Researcher: How does a binder hold a site where hydrophobic side chains lie beside a run of positive charges? The target, a UBC core domain-containing protein from Agaricomycetes, presents a helix rich in arginine and lysine next to loops bearing proline, isoleucine and valine.

The target sequence is: MSVSTRRLQKELTDIQKQGTPVGIKLLNADDFQTWHLSLEVLGDTVYQGEVFALKFRFDSSYPISSPAVQFVVDDTWKAPVHPHVYSNGHICASILGNEWSPVLSVISVCVTLQSMLASCKKKELPPGNDRYVKNAPENPKKTRFEYHDDNV

The starting minibinder, 87 residues long, is: QEVDLRIYVRFEKDDDGNLEVVVYTQLNGDNVAVGIHVKDKTITVFTDDEDLEVEVEVDVYAYGDDYVYARLYMRIGKYYIKVIIRR

A model of the two together, with the target as the first chain:
């Protein structure tokens, strides 16, 4: 049994026994390569009434390697309008890159993204959104996002 | 010659609420996970390279529902690693 299979089986079992945090639902986990979850921001928020879908992709080194995580953008789902979320669904968040750690999980990423959205007071896209989306790779892990102390 | 070693420790509960410890080791690009069921002292080793030599022993000195004091000994190829686990 691979490292990723052992870990994802444990995460799935925990979800099945304990459920998910409020506002987070497991949409499908039919295999250990791709999971979809929905995310809704709770309370008073600029995202009132909006529900977003997340796609997680895992390689065989998960959780030592980070998951590829993006919001789903298709005929059914739209990405949240947020300064750290591109209109193609790609997410500029450090926990998906250099701050990823094997102690994090699918659910902890969802909670972190829920909190990121909850703290947003004004819907706006990242700077350079149209240029990024036009040229971006399909897999967001192939993008090296830059994080600055003064700007995010 | 430099050695790139990273170790992460995750504490988990099994279905019955018993403590499990998972030690994730990345050594020069090789990934090894060692699961320790603390009550039974059962060790399970996971690797994504079937040719990688891995030997593991654990000494559990004390444990309870939410605490453990243990020493993990790992041989991964030619390297010996000792991890002291205390929660």
């Amino acid at each position: 049994m691979s490292v990723s299979t052992r870990r994802l089986q444990k995460e799935l079992t925990d979800i099945q026994k304990q459920g998910t945090p409020v506002g987070i639902k497991l949409l499908n986990a039919d295999d250990f390569q791709t999971w979809h979850l929905s995310l809704e921001v709770l309370g008073d928020t600029v995202y009132q009434g909006e529900v977003f879908a997340l796609k997680f992709r895992f390689d065989s080194s998960y959780p030592i390697s980070s998951p590829a995580v993006q919001f789903v953008v298709d005929d059914t789902w739209k990405a949240p309008v947020h300064p750290h979320v591109y209109s193609n669904g790609h997410i500029c968040a450090s926990i998906l890159g250099n701050e990823w750690s094997p102690v994090l999980s699918v659910i902890s990423v969802c909670v972190t993204l829920q909190s990121m959205l909850a703290s947003c007071k004004k819907k706006e896209l990242p700077p350079g959104n149209d240029r990024y989306v036009k040229n971006a790779p399909e897999n967001p892990k192939k993008t090296r996002f830059e994080y600055h102390d003064d700007n995010v | 010659q430099e050695v790139d070693l990273r170790i992460y420790v995750r504490f988990e509960k099994d279905d019955d609420g018993n403590l499990e410890v998972v030690v994730y080791t990345q050594l020069n690009g090789d990934n090894v996970a060692v699961g320790i069921h603390v009550k039974d002292k059962t060790i399970t080793v996971f690797t994504d390279d079937e040719d990688l030599e891995v030997e593991v022993e654990v000494d559990v000195y004390a444990y309870g529902d939410d605490y453990v004091y243990a020493r993990l000994y790992m041989r991964i190829g030619k390297y010996y690693i000792k991890v002291i686990i205390r929660r």

Modeller: It has to cover the nonpolar surface while leaving the charges access to water or to polar partners. All structures and binding effects here are computed, not measured. Each variant is compared with its parent, the best design up to that point.

Researcher: Where does G35V stand relative to the starting design?

Modeller: Far ahead in predicted binding. Gly35, on the binder's third strand, has no lasting contact, whereas valine rests against target Arg6. Binder Arg10 also gains packing and a backbone hydrogen bond at target Val103, and binder Asp48 bonds to the backbone of target Val3. Valine may fill a gap and help seat the sheet. This variant becomes the parent.

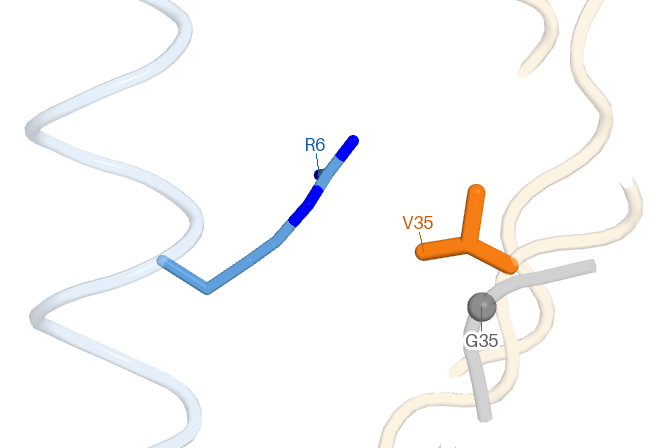
G35V with target Arg6, showing the old side chain in gray, the new in orange and the target in blue. Throughout, dashed lines are the polar contacts of just the one model drawn; a bond that most other predictions lack is treated as absent in the text.

Researcher: Would T25D strengthen the binder's grip?

Modeller: No, the modelled grip is much weaker. On the second strand, threonine and aspartate alike only graze target Ile64, though binder Arg10 loses its bond to the backbone of target Val103. The local contacts explain little, but aspartate generally suits a strand less well than threonine.

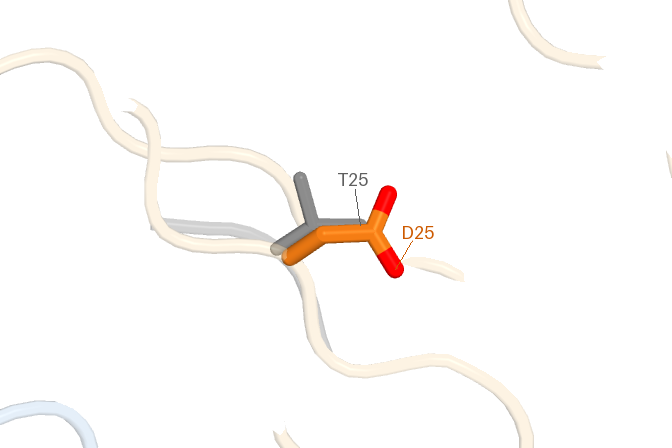
T25D, with no target residue near enough to draw.

Researcher: Is binding gained or reduced with R10Y?

Modeller: Sharply reduced, by prediction. Binder Arg10, on the first strand, lies against target Arg7, despite their like charges, and against target Val103, while bonding to the backbones of target Pro102 and Val103. Tyrosine keeps only the Val103 packing. Binder Tyr24 loses its bond to target Arg7, and binder Tyr8 and Asn31 lose packing too. The rigid ring may fit poorly here.

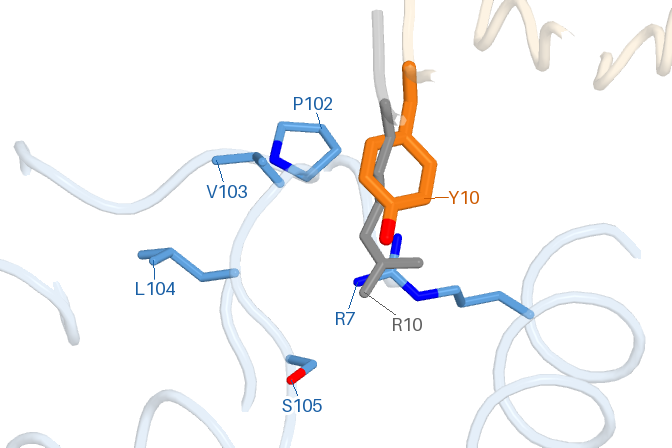
R10Y among target Arg7, Pro102, Val103, Leu104 and Ser105.

Researcher: Tell me what Y8N does to affinity.

Modeller: It lowers predicted affinity greatly. Tyr8, on the binder's first strand, lies against target Ser101 and Pro102. With asparagine, the binder cannot be placed reliably, so its new contacts are unknown. A small polar amide is probably a poor substitute for a ring against proline.

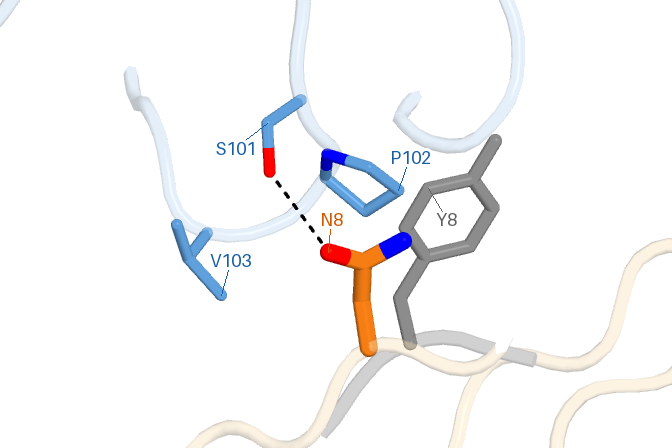
Y8N beside target Ser101, Pro102 and Val103.

Researcher: Where does V22I stand against the parent?

Modeller: Far behind in computed binding. Val22, on the binder's second strand, only brushes target Arg6, and the isoleucine variant has no trustworthy bound arrangement. There may be no room for an extra carbon, though the contacts do not establish that.

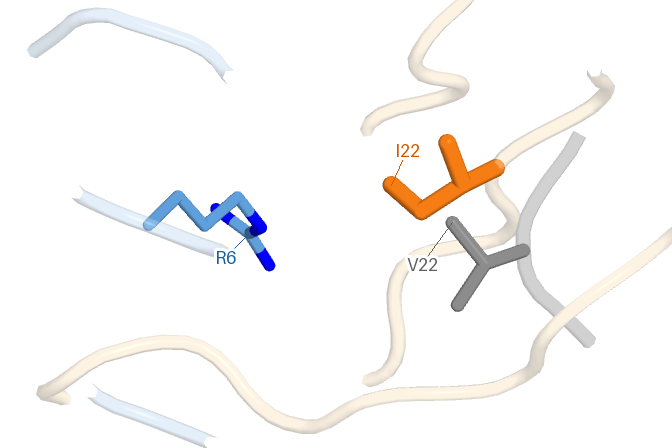
V22I near target Arg6.

Researcher: Would A33L tighten the hold on the target?

Modeller: No, it is expected to loosen it severely. Ala33, on the binder's third strand, sets its methyl group against target Val3. Leucine leaves the binder's placement uncertain, which suggests that the surfaces meet too closely for a bulky, branched side chain.

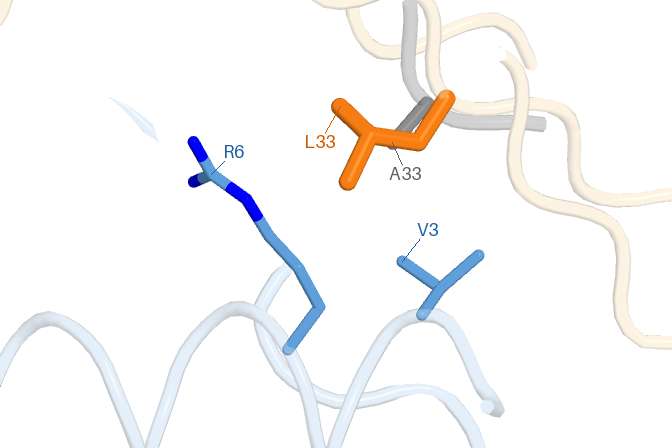
A33L with target Val3 and Arg6.

Researcher: Does D48Q gain binding or reduce it?

Modeller: It reduces predicted binding heavily. Asp48, in a binder loop, touches target Val3 and hydrogen-bonds to its backbone. Glutamine instead touches and bonds to target Ser61. Binder Phe46 picks up target Ser2, but the losses include binder Asp15's salt bridge to target Lys17 and binder Gln26's contact with target Ile64. Target Val3 begins a helix, where exposed backbone amides plausibly favor a carboxylate.

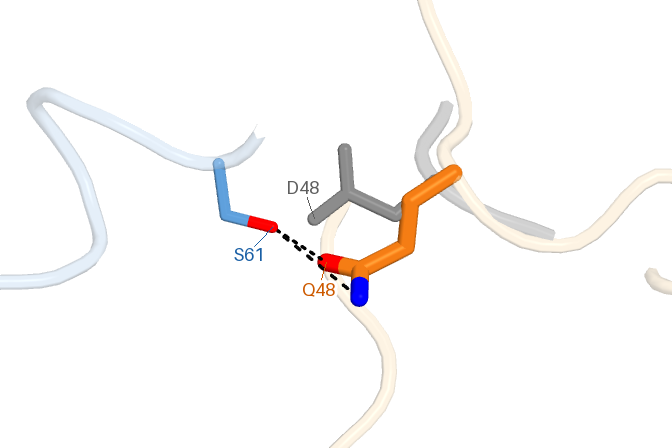
D48Q near target Ser61, with the old binder laid onto the new pose.

Researcher: What does R10V do to affinity?

Modeller: It raises computed affinity. Valine gives up arginine's hydrogen bonds to the target backbone but nestles against target Pro102 and Val103, and it removes the positive charge beside target Arg7. Binder Tyr24 gains a bond to target Arg6, while binder Tyr8 and Asn31 lose some packing. Since tyrosine also removes the charge, valine's compact shape probably matters. The parent is now G35V/R10V.

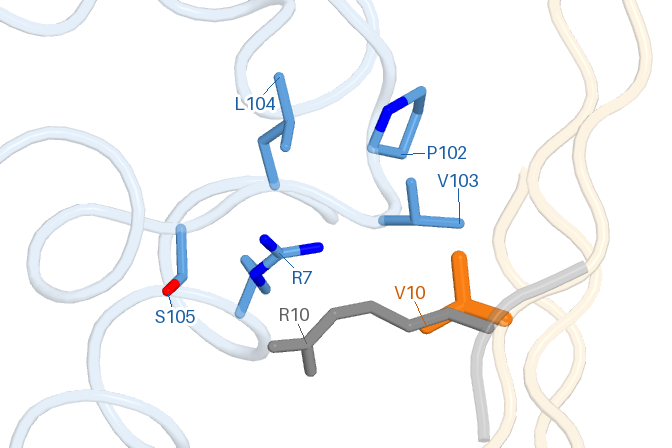
R10V among target Arg7, Pro102, Val103, Leu104 and Ser105.

Researcher: Where does D15E stand relative to that parent?

Modeller: About level in predicted binding. Asp15, in a binder loop, forms a salt bridge with target Lys17. Glutamate keeps the bridge and adds packing against the same lysine, without evident benefit. The parent retains aspartate.

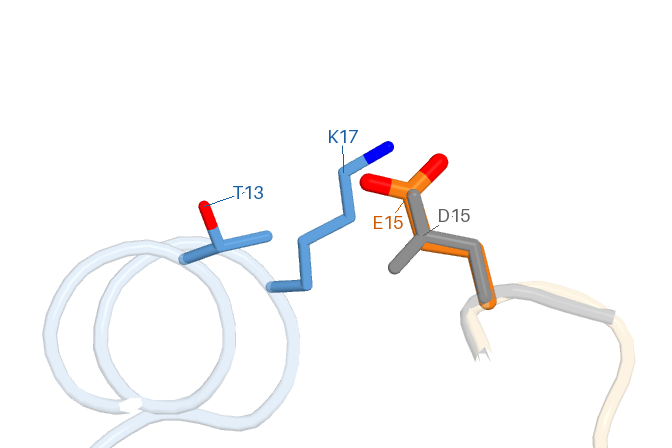
D15E beside target Thr13 and Lys17.

Researcher: Would E12N strengthen the grip?

Modeller: No, it weakens the modelled grip. Glu12, on the binder's first strand, forms a salt bridge with target Arg6 and leans on target Lys10. The shorter, neutral asparagine merely skims that lysine. Binder Glu20 pairs with target Arg6 instead, apparently without compensating, and binder Tyr24 loses its bond to that arginine.

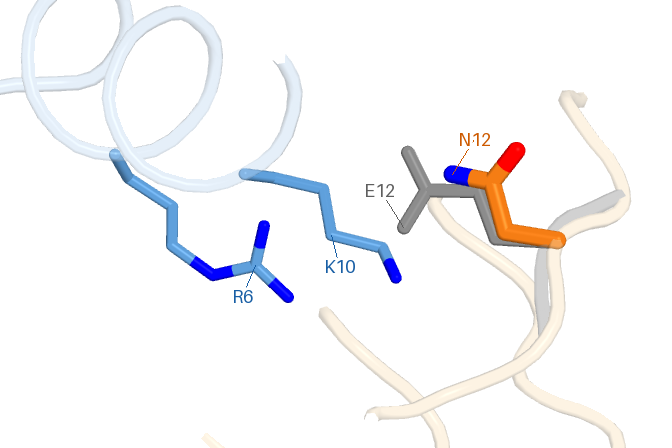
E12N with target Arg6 and Lys10.

Researcher: Is binding gained or reduced with D48L?

Modeller: Greatly reduced, as computed. Leucine cannot make aspartate's hydrogen bond to the backbone of target Val3 and lies against target Ser61 instead. Some contacts appear elsewhere, but binder Val10 leaves target Pro102, and binder Tyr24 loses its packing with target Val3 and its bond to target Arg6. Losing the loop's anchor seems to disturb the wider interface.

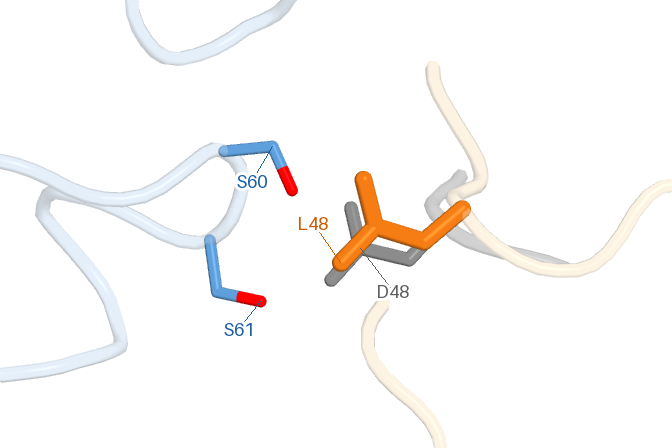
D48L near target Ser60 and Ser61, with the old binder laid onto the new pose.

Researcher: Tell me how D14P affects affinity.

Modeller: Predicted affinity falls steeply. Asp14, at the end of the binder's first strand, hardly reaches target Lys10, and proline makes no stable contact. Next door, binder Lys13 loses its backbone hydrogen bond to target Lys10, although binder Glu20 gains a bridge to target Arg6. Proline's constrained ring may bend the backbone away from its partner.

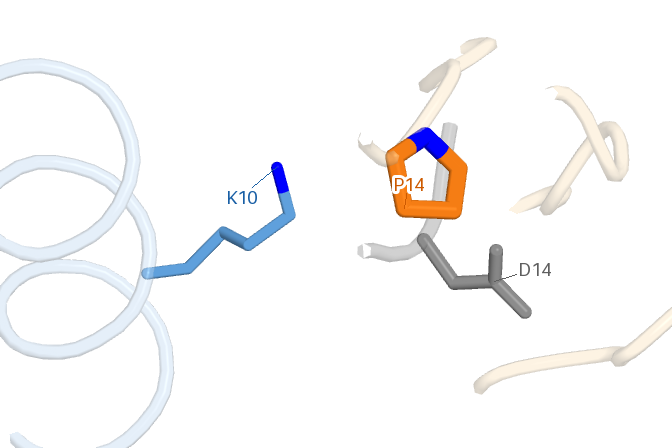
D14P near target Lys10.

Researcher: How does D15Q compare with the parent?

Modeller: Roughly level in modelled binding. Glutamine exchanges the salt bridge to target Lys17 for contact with target Thr13. That bridge therefore looks dispensable, perhaps because water competes for charges at the rim of an interface. The parent stays as it is.

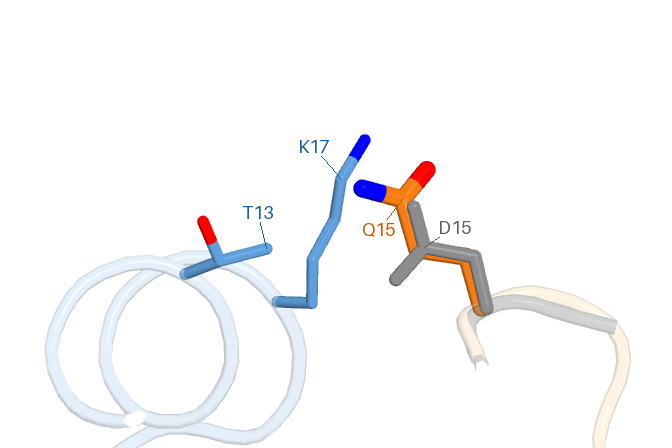
D15Q beside target Thr13 and Lys17.

Researcher: Would A33M give a firmer hold?

Modeller: No, the predicted hold is weaker. Methionine keeps alanine's contact with target Val3 and extends to target Arg6. However, binder Glu12 loses both its bridge to that arginine and its contact with target Lys10, and binder Tyr24 loses its bond to the arginine. The added bulk seems to displace useful partners, though methionine's flexibility may make it less disruptive than leucine.

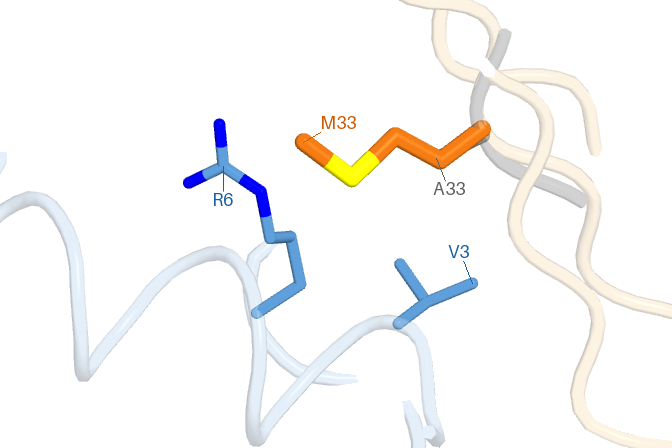
A33M with target Val3 and Arg6.

Researcher: Does binding rise or fall with D48S?

Modeller: It falls in the prediction. Serine stays just within reach of target Val3 but loses the hydrogen bond to its backbone, while binder Asn31 gains contact with target Ile64. Being small and polar is apparently not enough to stand in for aspartate.

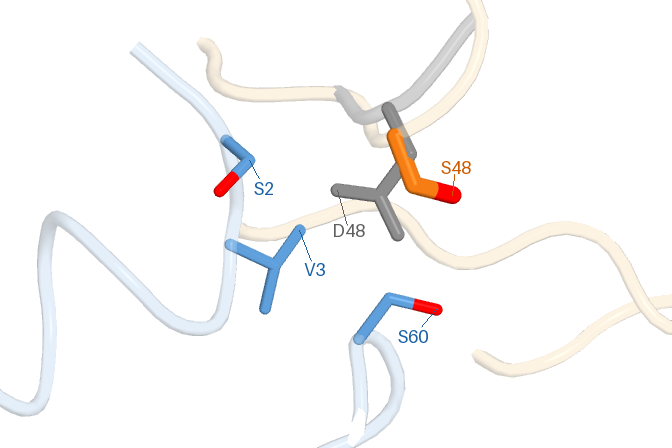
D48S among target Ser2, Val3 and Ser60.

Researcher: What does D48H do to affinity?

Modeller: It lowers expected affinity by a wide margin. Histidine makes only glancing contact with target Val3 and Ser60, and the backbone bond is again missing. Binder Asn31 gains target Ile64, but binder Tyr24 loses its bond to target Arg6. This too suggests that the start of the helix prefers a short, negative side chain.

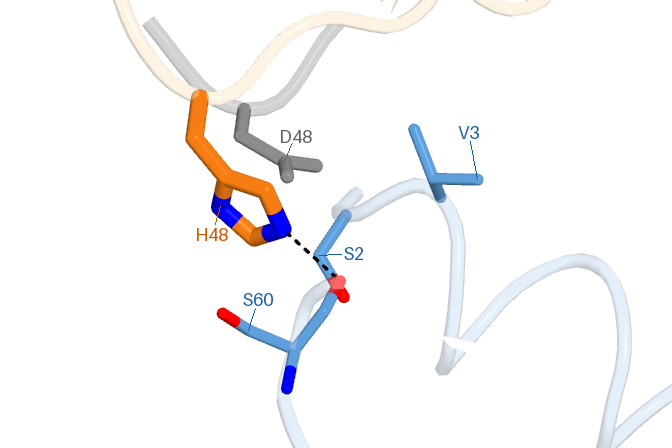
D48H among target Ser2, Val3 and Ser60.

Researcher: Where does E12G stand relative to the parent?

Modeller: Behind it in computed binding. Glycine forfeits both the salt bridge to target Arg6 and the packing against target Lys10. As with asparagine, binder Glu20 takes up the arginine and binder Tyr24 loses its bond to it. The two variants together suggest that the acid serves better at binder position 12.

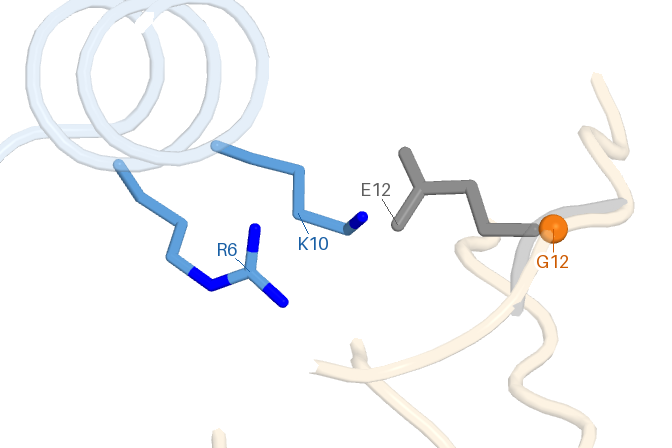
E12G with target Arg6 and Lys10.

Researcher: Would Y8F strengthen the grip?

Modeller: No, predicted binding stays roughly where it is. In this parent, binder Tyr8 meets target Ile64 and Pro102. Phenylalanine keeps the proline contact, and binder Asn31 picks up the isoleucine. Set beside the asparagine replacement, this implies that the ring matters more than the hydroxyl. Tyrosine stays.

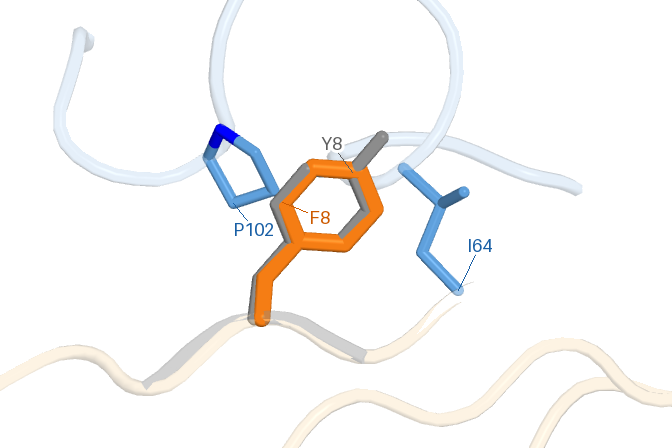
Y8F beside target Ile64 and Pro102.

Researcher: Is binding gained or reduced with K13L?

Modeller: Neither, as modelled binding is about unchanged. Lys13, on the binder's first strand, hydrogen-bonds to target Lys10 through its backbone, and leucine does the same. That probably explains why the side chain can change so much. The replacement is not carried forward.

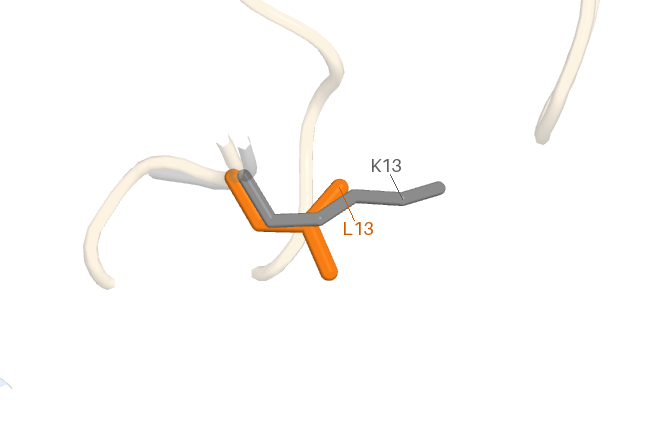
K13L, with no target residue near enough to draw.

Researcher: Which design ranks best overall?

Modeller: G35V/R10V, which is predicted to bind far better than the starting design, with a confidently modelled interface.

Its sequence is: QEVDLRIYVVFEKDDDGNLEVVVYTQLNGDNVAVVIHVKDKTITVFTDDEDLEVEVEVDVYAYGDDYVYARLYMRIGKYYIKVIIRR

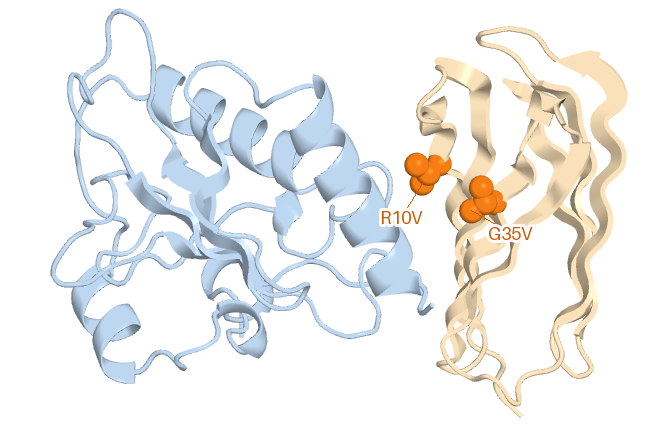
The whole final complex, with the target pale blue, the binder pale orange and the side chains changed by G35V/R10V as orange spheres.

Researcher: What does this target want from a binder?

Modeller: The predictions favor a closely fitted nonpolar face. At binder position 10, compact valine suits target Pro102 and Val103 better than arginine or tyrosine does. Position 8 favors an aromatic ring against that proline, either tyrosine or phenylalanine. Position 35 strongly favors valine over glycine, although its contact with target Arg6 is not a steady feature of the final complex, so the benefit may be indirect. Binder Tyr24 spans target Val3, Pro63, Ile64 and Pro102, and binder Phe46 covers target Met1, Val3 and Arg6, but no variant tests either.

Around that face, the predictions favor precisely placed polar groups. Binder Asp48 bonds to the backbone at the start of the target helix and outranks glutamine, leucine, serine and histidine. Binder Glu12 supplies the charge and reach to engage target Arg6 and Lys10. Binder position 13 works through its backbone and accepts leucine, while position 15 accepts glutamate or glutamine.

The predictions argue against enlarging binder Ala33 or Val22, putting aspartate in the strand at position 25, and putting proline at position 14. They favor side chains that fit the available space and preserve neighboring interactions over those that simply reach more of the target.